# Interface mutations in a nanobody designed against a DnaA C-terminal domain-containing protein

The starting design is a 122-residue nanobody (VHH) that sits across helices and adjoining loops of its target, a chromosomal replication initiator DnaA C-terminal domain-containing protein from a Desulfobacteraceae bacterium. All structures and binding outcomes here are computed predictions, not measurements.

Target sequence: MERRYQLEAMGYDFNTIVERISRIFKIAVKYILSPGKQPERVTARSVLAYWAVRELGISGTNIGKRLRISQSAVSRAVQRGEQLVSEHRLFLYDTRNA

Starting design: QVQLQESGGGLVQAGGSLRLSCAASGTISSIFLMGWYRQAPGKERELVAGIILNVKKIYADSVKGRFTISRDNAKNTVYLQMNSLKPEDTAVYYCAVLLRYRGDDLTELDYWGQGTQVTVSS

This is the structural model for those sequences.
């Protein structure tokens, strides 16, 4: 996976992803990482799951443990996060400024 | 193209309330941010309240606890309920839309309404 290699070379990891999401959604990192059903939290956690699994290659099991949700919930979060990222053109890094 | 129609401005005494509305129409597939900005004479335009990804409400510190933003998803309309109005809230209020995320700076948006005057007398 060439993308994961590129992201590592740019210094991206789980923590930098969470920080980016905190800025996009204007919510605290601690709020994103704790469990809850608030729509803004659920939405932010979906984008986090998507980027962590699909961009960084972190296992769904690992993400499930970090977010304290089941593996099936991780799978659905990844699918929802992919849709949100695509629809709103959310980005982890700005290719024009790299 | 997105068209924004504001309504609800006017003259009100300090301590009073107003409710602004902004209807979005046109070709709208998705909206990253929809909300309200204001500009007082001699001042820069500032964010008052917004809704990010239809889930996260944000407010300027100066209006927290007094103003409430809400959205009617069926009508692509946002409302700003303004309570406990103060003379310093006097400004032209603009509805604004950002269709796609372009970074963390929310000062440049894609579409702006014509503005509605809010005047709060002491």
């Amino acid at each position: 996976m060439e993308r994961r290699y590129q992201l590592e070379a740019m210094g991206y990891d789980f923590n930098t992803i969470v920080e980016r999401i905190s800025r996009i959604f204007k919510i605290a990192v601690k709020y994103i990482l704790s469990p809850g059903k608030q729509p803004e939290r659920v939405t932010a956690r979906s984008v986090l799951a998507y980027w962590a699994v699909r961009e960084l290659g972190i296992s769904g099991t690992n993400i499930g443990k970090r977010l304290r949700i089941s593996q099936s919930a991780v799978s659905r979060a990844v699918q929802r996060g992919e849709q949100l990222v695509s629809e709103h053109r959310l980005f982890l890094y700005d290719t024009r400024n790299a | 193209q997105v068209q924004l129609q504001e309504s609800g401005g006017g003259l009100v005494q300090a301590g009073g309330s107003l409710r602004l509305s902004c209807a979005a129409s046109g070709t709208i597939s998705s909206i990253f941010l929809m909300g309200w900005y204001r500009q007082a004479p001699g001042k820069e335009r500032e964010l008052v309240a917004g809704i990010i990804l239809n889930v996260k409400k944000i407010y300027a510190d100066s209006v927290k606890g007094r103003f409430t933003i809400s959205r009617d998803n069926a009508k692509n309309t946002v409302y700003l309920q303004m309570n406990s109005l103060k003379p310093e809230d006097t400004a032209v209020y603009y509805c604004a839309v950002l269709l796609r995320y372009r970074g963390d700076d929310l000062t440049e948006l894609d579409y702006w309404g014509q503005g509605t005057q809010v005047t709060v007398s002491s």

Numbering is sequential along each chain and follows no antibody scheme. Target residues are labelled as such, and all others belong to the nanobody.

All three binding loops (CDRs) take part. In CDR1, S30 hydrogen-bonds to the backbone of target E87, and F32 rests on target I24 and L90. In CDR2, I52 and I58 meet target K26, L53 lies against target F25 and H88, V55 covers target P39, E40 and T43, and K56 touches target I27 and E40. CDR3 places R100 beside target R89, Y101 among target I24, L90 and F91, and D104 in a salt bridge with target R23.

Each candidate is made from, and compared with, the best design so far, called the incumbent.

## Around target F25, H88 and F91

The bottom line on L53Q is much poorer predicted binding. In CDR2, L53 lies against the rings of target F25 and H88, whereas the glutamine candidate has no reliable placement. A polar amide probably suits this aromatic surface less well than a hydrocarbon side chain. L53 stays.

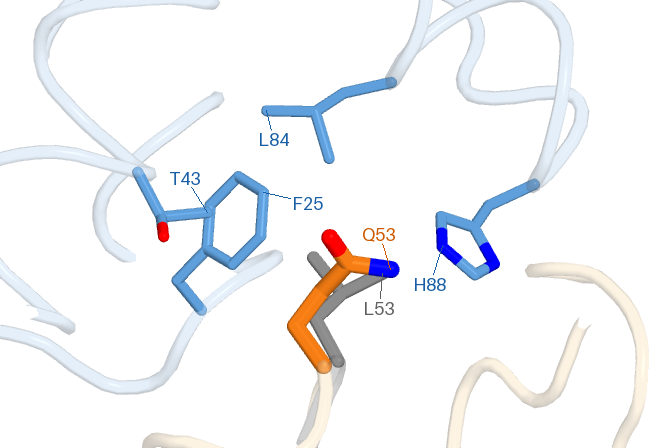
L53Q beside target F25, T43, L84 and H88, with the old side chain gray, the new one orange and target residues blue. Here and below, any dashes link polar atoms that lie close in one sampled model; the text follows the consensus of the predictions, so the two can differ.

Set against the incumbent, R102G is predicted to underperform by a wide margin and is dropped. R102 in CDR3 only grazes target F91, so its contacts do not explain why the pose becomes uncertain. Glycine may make the loop too flexible to hold its neighbours in place.

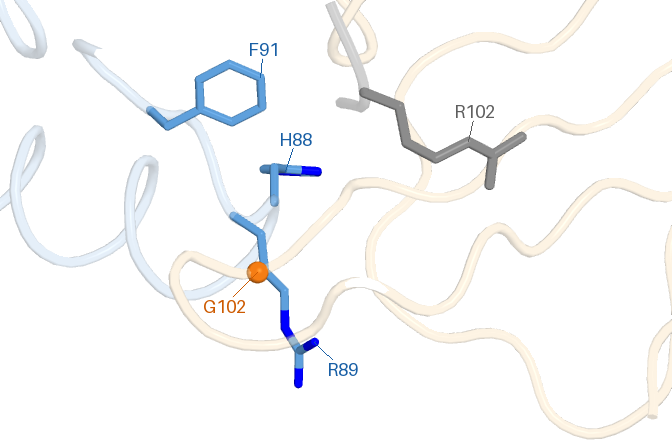
R102G laid onto the earlier design's pose, with target H88, R89 and F91.

Versus the incumbent, I31L with Y101R is expected to bind far worse. I31 in CDR1 scarcely reaches target H88. Y101 in CDR3, however, contacts target I24, L90 and F91, hydrogen-bonds to target R20, and pairs its backbone with that of target H88. The candidate cannot be placed with confidence and is set aside. Arginine may be unwelcome on a nonpolar patch beside another arginine, although neither mutation is tested alone.

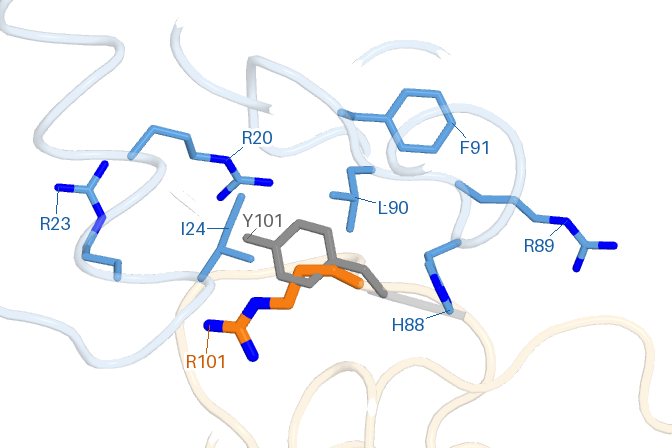
Y101R with target R20, R23, I24, H88, R89, L90 and F91.

## Target R23 to K26 and the P39 to T43 patch

In the L106Y candidate, predicted recognition of the target improves over the incumbent. Leucine at this CDR3 position only brushes target K26, while tyrosine lies against it and hydrogen-bonds to the backbone of target I24. The longer side chain plausibly helps by spanning a gap. Elsewhere, F32 gains contact with target H88, and I52 eases away from target K26. L106Y is carried forward.

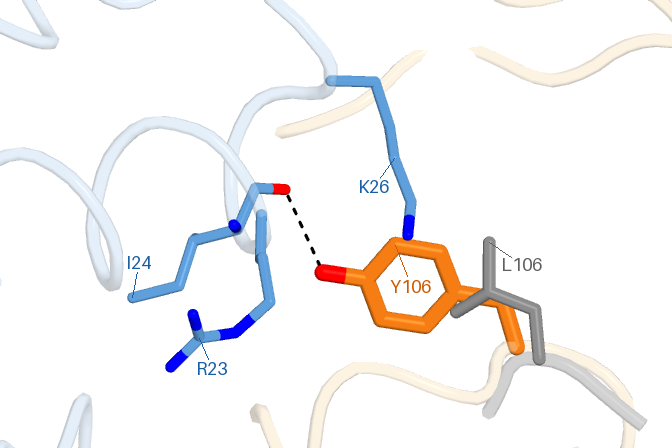
L106Y with target R23, I24 and K26.

According to the model, V55T with G103R likely diminishes binding greatly. V55 in CDR2 covers target P39, E40 and T43, and G103 in CDR3 skims target F91, but the candidate has no dependable pose. Threonine replaces a methyl group with a hydroxyl, while arginine adds bulk and restricts the backbone. Either could be responsible, and neither is kept.

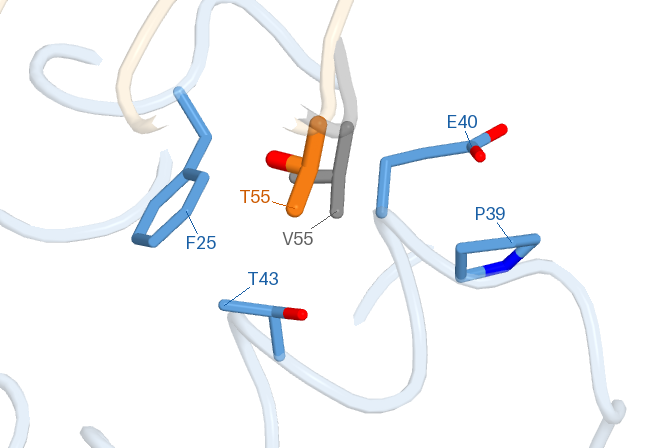
V55T laid onto the earlier design's pose, with target F25, P39, E40 and T43.

The net result of F32L with D104V is much weaker computed binding. In the incumbent, F32 in CDR1 contacts target I24, H88 and L90, while D104 in CDR3 forms the salt bridge to target R23 and a backbone hydrogen bond to target K26. The candidate's placement is unresolved. Losing the aromatic face, the complementary charge or both may account for this, and the incumbent stands.

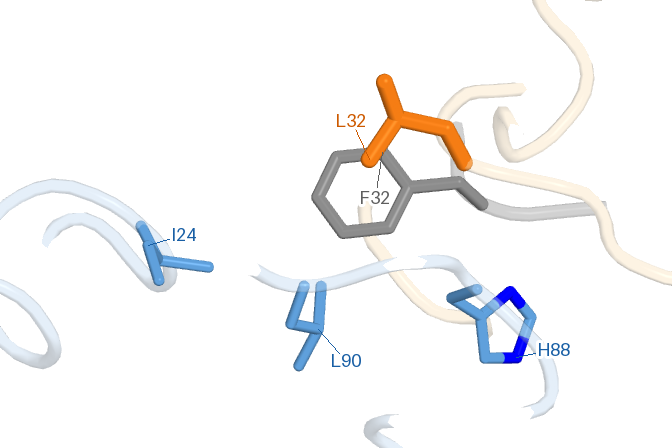
F32L laid onto the earlier design's pose, with target I24, H88 and L90.

The pair V55S and Y106V falls far short of the incumbent in predicted binding and is discarded. No convincing complex emerges. Serine offers less nonpolar surface to target P39, E40 and T43, while valine at 106 cannot make tyrosine's hydrogen bond to target I24 and may be too short to reach target K26. The two effects cannot be separated.

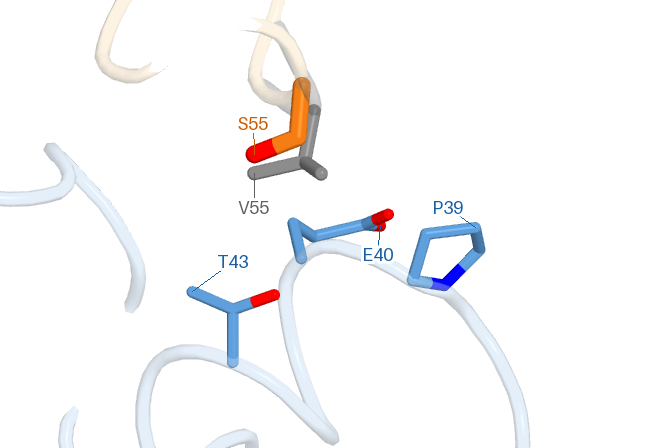
V55S laid onto the earlier design's pose, with target P39, E40 and T43.

Compared with the incumbent, I58L binds worse in the model. Both isomers contact target K26 from CDR2, but the candidate loses the contact between Y101 and target F91. Moving the side-chain branch may shift how the whole nanobody sits, although the local contacts offer no explanation. I58 is retained.

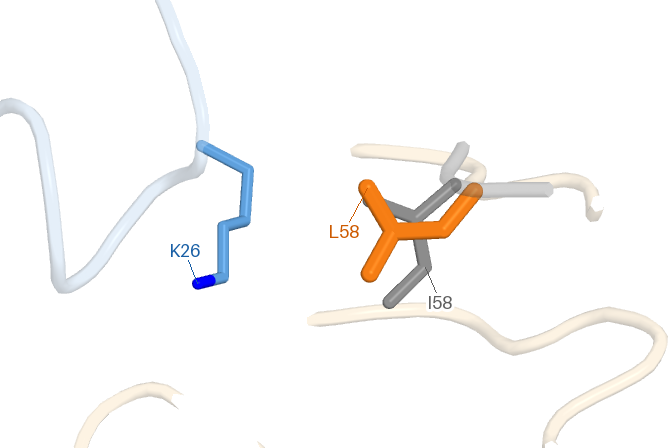
I58L with target K26.

With I52V and Y106N, modelled recognition is far poorer than in the incumbent. I52 in CDR2 lightly touches target I24, F25 and K26, and Y106 engages target I24 and K26 more closely. Shortening both leaves the binding geometry uncertain, perhaps because too little nonpolar surface remains around the lysine's hydrocarbon stem. Neither mutation is adopted.

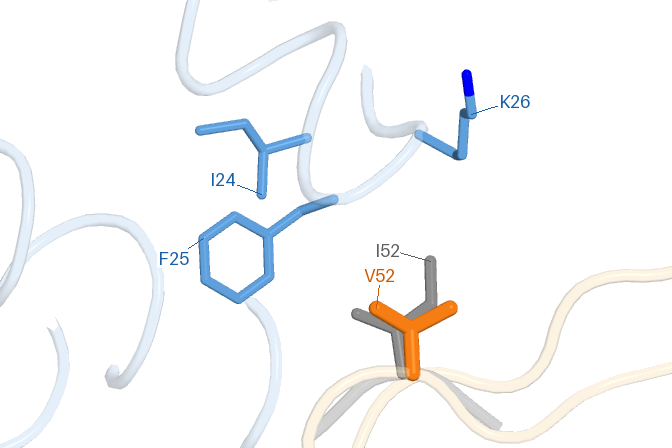
I52V laid onto the earlier design's pose, with target I24, F25 and K26.

## Target E87 to L90 and neighbouring F25

The model indicates that R100Y likely enhances binding. Both side chains lie against target H88 and R89 from CDR3, but tyrosine does so without placing a positive charge beside that arginine. Relief of repulsion is a plausible cause. S30 also hydrogen-bonds to target H88 and recovers its starting bond to the backbone of target E87, while Y101 settles against target R20. R100Y joins L106Y in the incumbent.

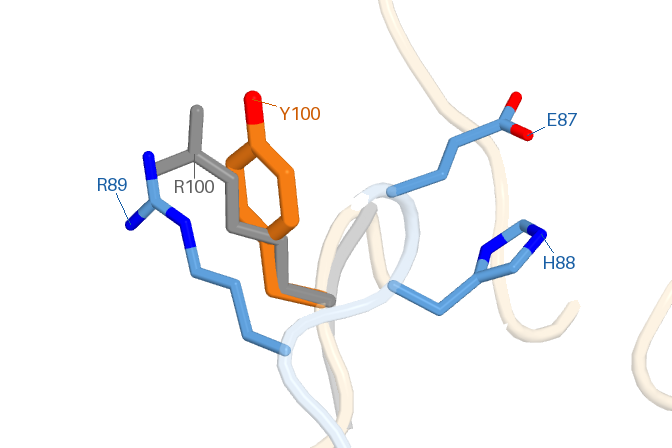
R100Y with target E87, H88 and R89.

The outcome for L53I with Y106I is improved predicted binding. I53 preserves the contacts with target F25 and H88, and I106 still meets target K26 while giving up the hydrogen bond to target I24. Y100 gains a hydrogen bond to target R89, whereas F32 loses target L90 and Y101 loses target R20. The branched hydrocarbons may simply fit better, but neither can be credited alone. In this setting, tyrosine's hydrogen bond at 106 appears dispensable. Both mutations are carried forward alongside R100Y.

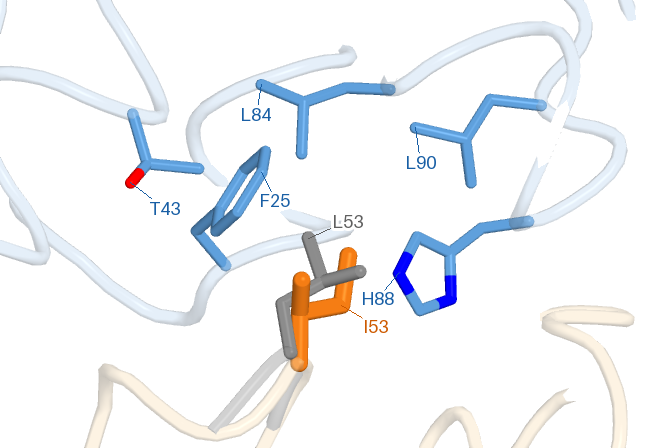
L53I with target F25, T43, L84, H88 and L90.

## The surface spanning target I24, K26 and R89

F32T with I52M is predicted to underperform the incumbent severely. F32 rests on target I24 and I52 on target K26, and no trustworthy pose remains once both change. Threonine removes a broad nonpolar ring, while methionine trades a compact branch for a flexible chain. Either might loosen the fit, and the pair is dropped.

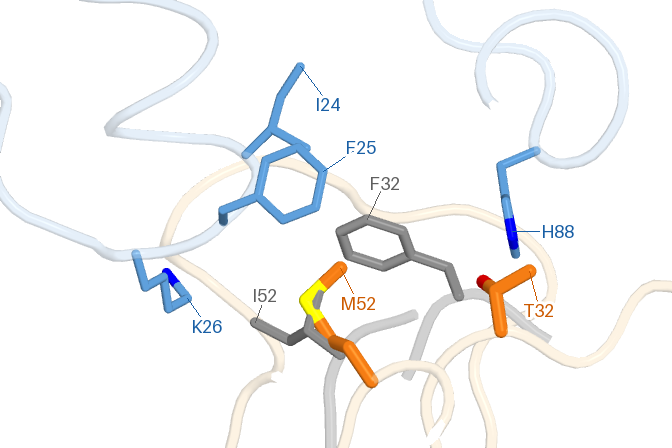
I52M and F32T laid onto the earlier design's pose, with target I24, F25, K26 and H88.

Relative to the incumbent, F32V with Y100W is expected to bind much worse and is not kept. Its contacts cannot be assigned reliably. Valine may fall short of target I24, and the bulkier tryptophan may not reproduce tyrosine's fit against target H88 or its hydrogen bond to target R89. Every candidate replacing F32 fares poorly, but each also carries a second mutation.

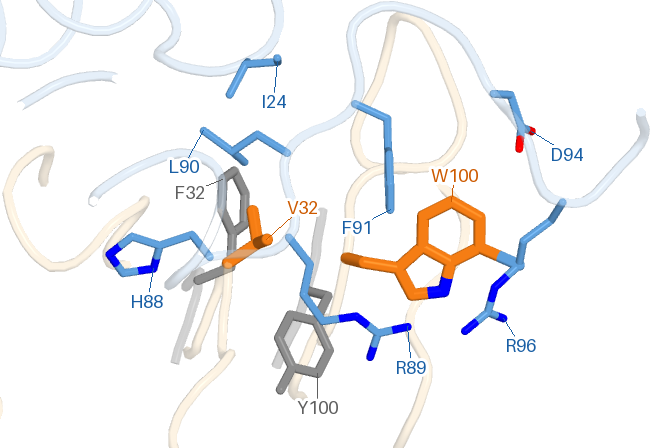
Y100W and F32V with target I24, H88, R89, L90, F91, D94 and R96.

In the candidate carrying Y101P and I106L, predicted recognition is much poorer than in the incumbent. Position 101 exchanges contact with target I24 for target L90, while leucine at 106 still meets target K26. D104 gains a salt bridge to target R20, which does not offset the decline. Proline may reshape CDR3 as well as removing an aromatic ring, although I106L could contribute. The incumbent is unchanged.

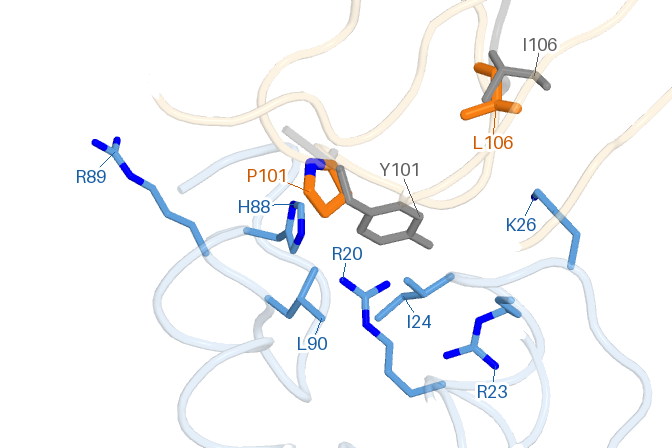
Y101P and I106L with target R20, R23, I24, K26, H88, R89 and L90.

Judging from the model, I31F with Y101K likely weakens binding sharply. Position 31 remains at the fringe of target H88, and lysine preserves the contact with target I24. However, D104 loses its packing against target R23 and its backbone hydrogen bond to target K26. S30 switches from the backbone of target E87 to its side chain, and I53 gains target L90. A positive charge near target R20 and R23 may displace CDR3, consistent with the Y101R candidate, though both also alter position 31. Neither mutation is retained.

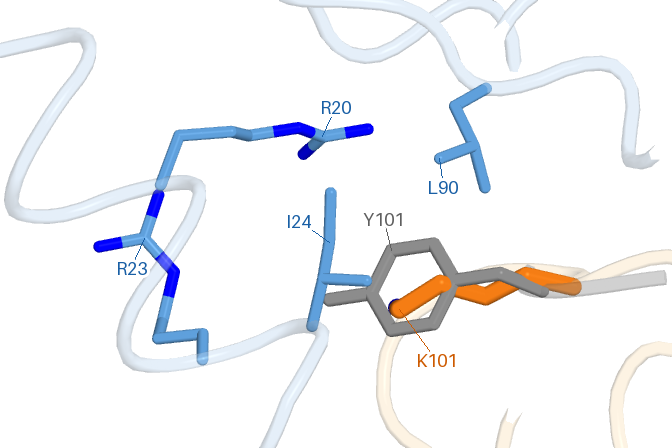
Y101K with target R20, R23, I24 and L90.

The bottom line on I52Q is far poorer computed binding. Glutamine still contacts target K26, but V55 loses target E40 and T43, and S30 loses its bond to the backbone of target E87. The longer, polar side chain may disturb the seating of CDR2, with effects extending to CDR1. I52 stays.

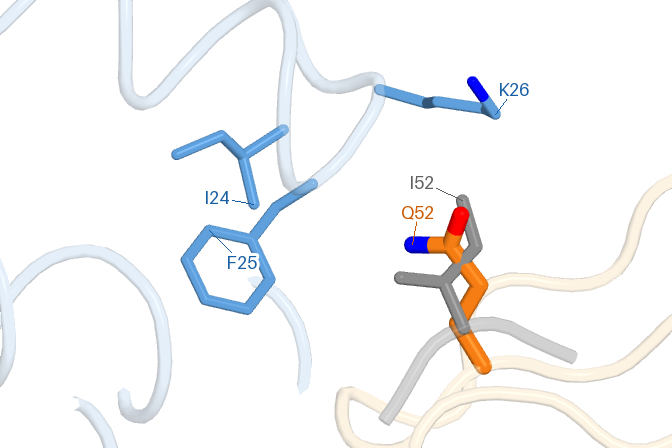
I52Q with target I24, F25 and K26.

## The whole interface

The best design overall carries L53I, R100Y and L106I, the last reached by way of tyrosine. It is predicted to bind far better than the starting design, and its interface is modelled with confidence.

Final design: QVQLQESGGGLVQAGGSLRLSCAASGTISSIFLMGWYRQAPGKERELVAGIIINVKKIYADSVKGRFTISRDNAKNTVYLQMNSLKPEDTAVYYCAVLLYYRGDDITELDYWGQGTQVTVSS

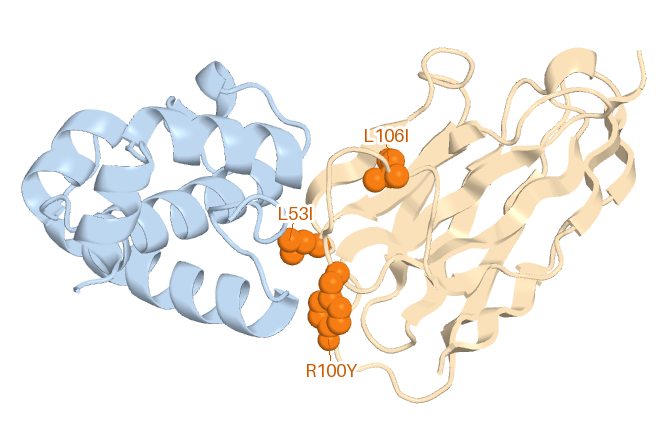
The final complex, with the target pale blue, the nanobody pale orange and side chains that differ from the start as orange spheres.

The predictions favor branched, nonpolar side chains across much of this site: isoleucine at 52, 58 and 106 around target K26, isoleucine at 53 against target F25 and H88, and valine at 55 over target P39, E40 and T43. Beside target R89, they prefer neutral tyrosine to arginine at 100. They also support keeping aromatic F32 and Y101 on target I24 and acidic D104 near target R23, although the evidence for these, as for V55, I53 and I106, comes from paired mutations. S30, never varied, supplies hydrogen bonds to target E87 and H88.

The predictions disfavor glutamine at 52 or 53, leucine at 58, glycine at 102 and, less certainly, proline or a positive charge at 101. Overall, they point to closely fitting hydrocarbon and aromatic side chains, with positive charge at 100 and 101 avoided where the target presents its own arginines.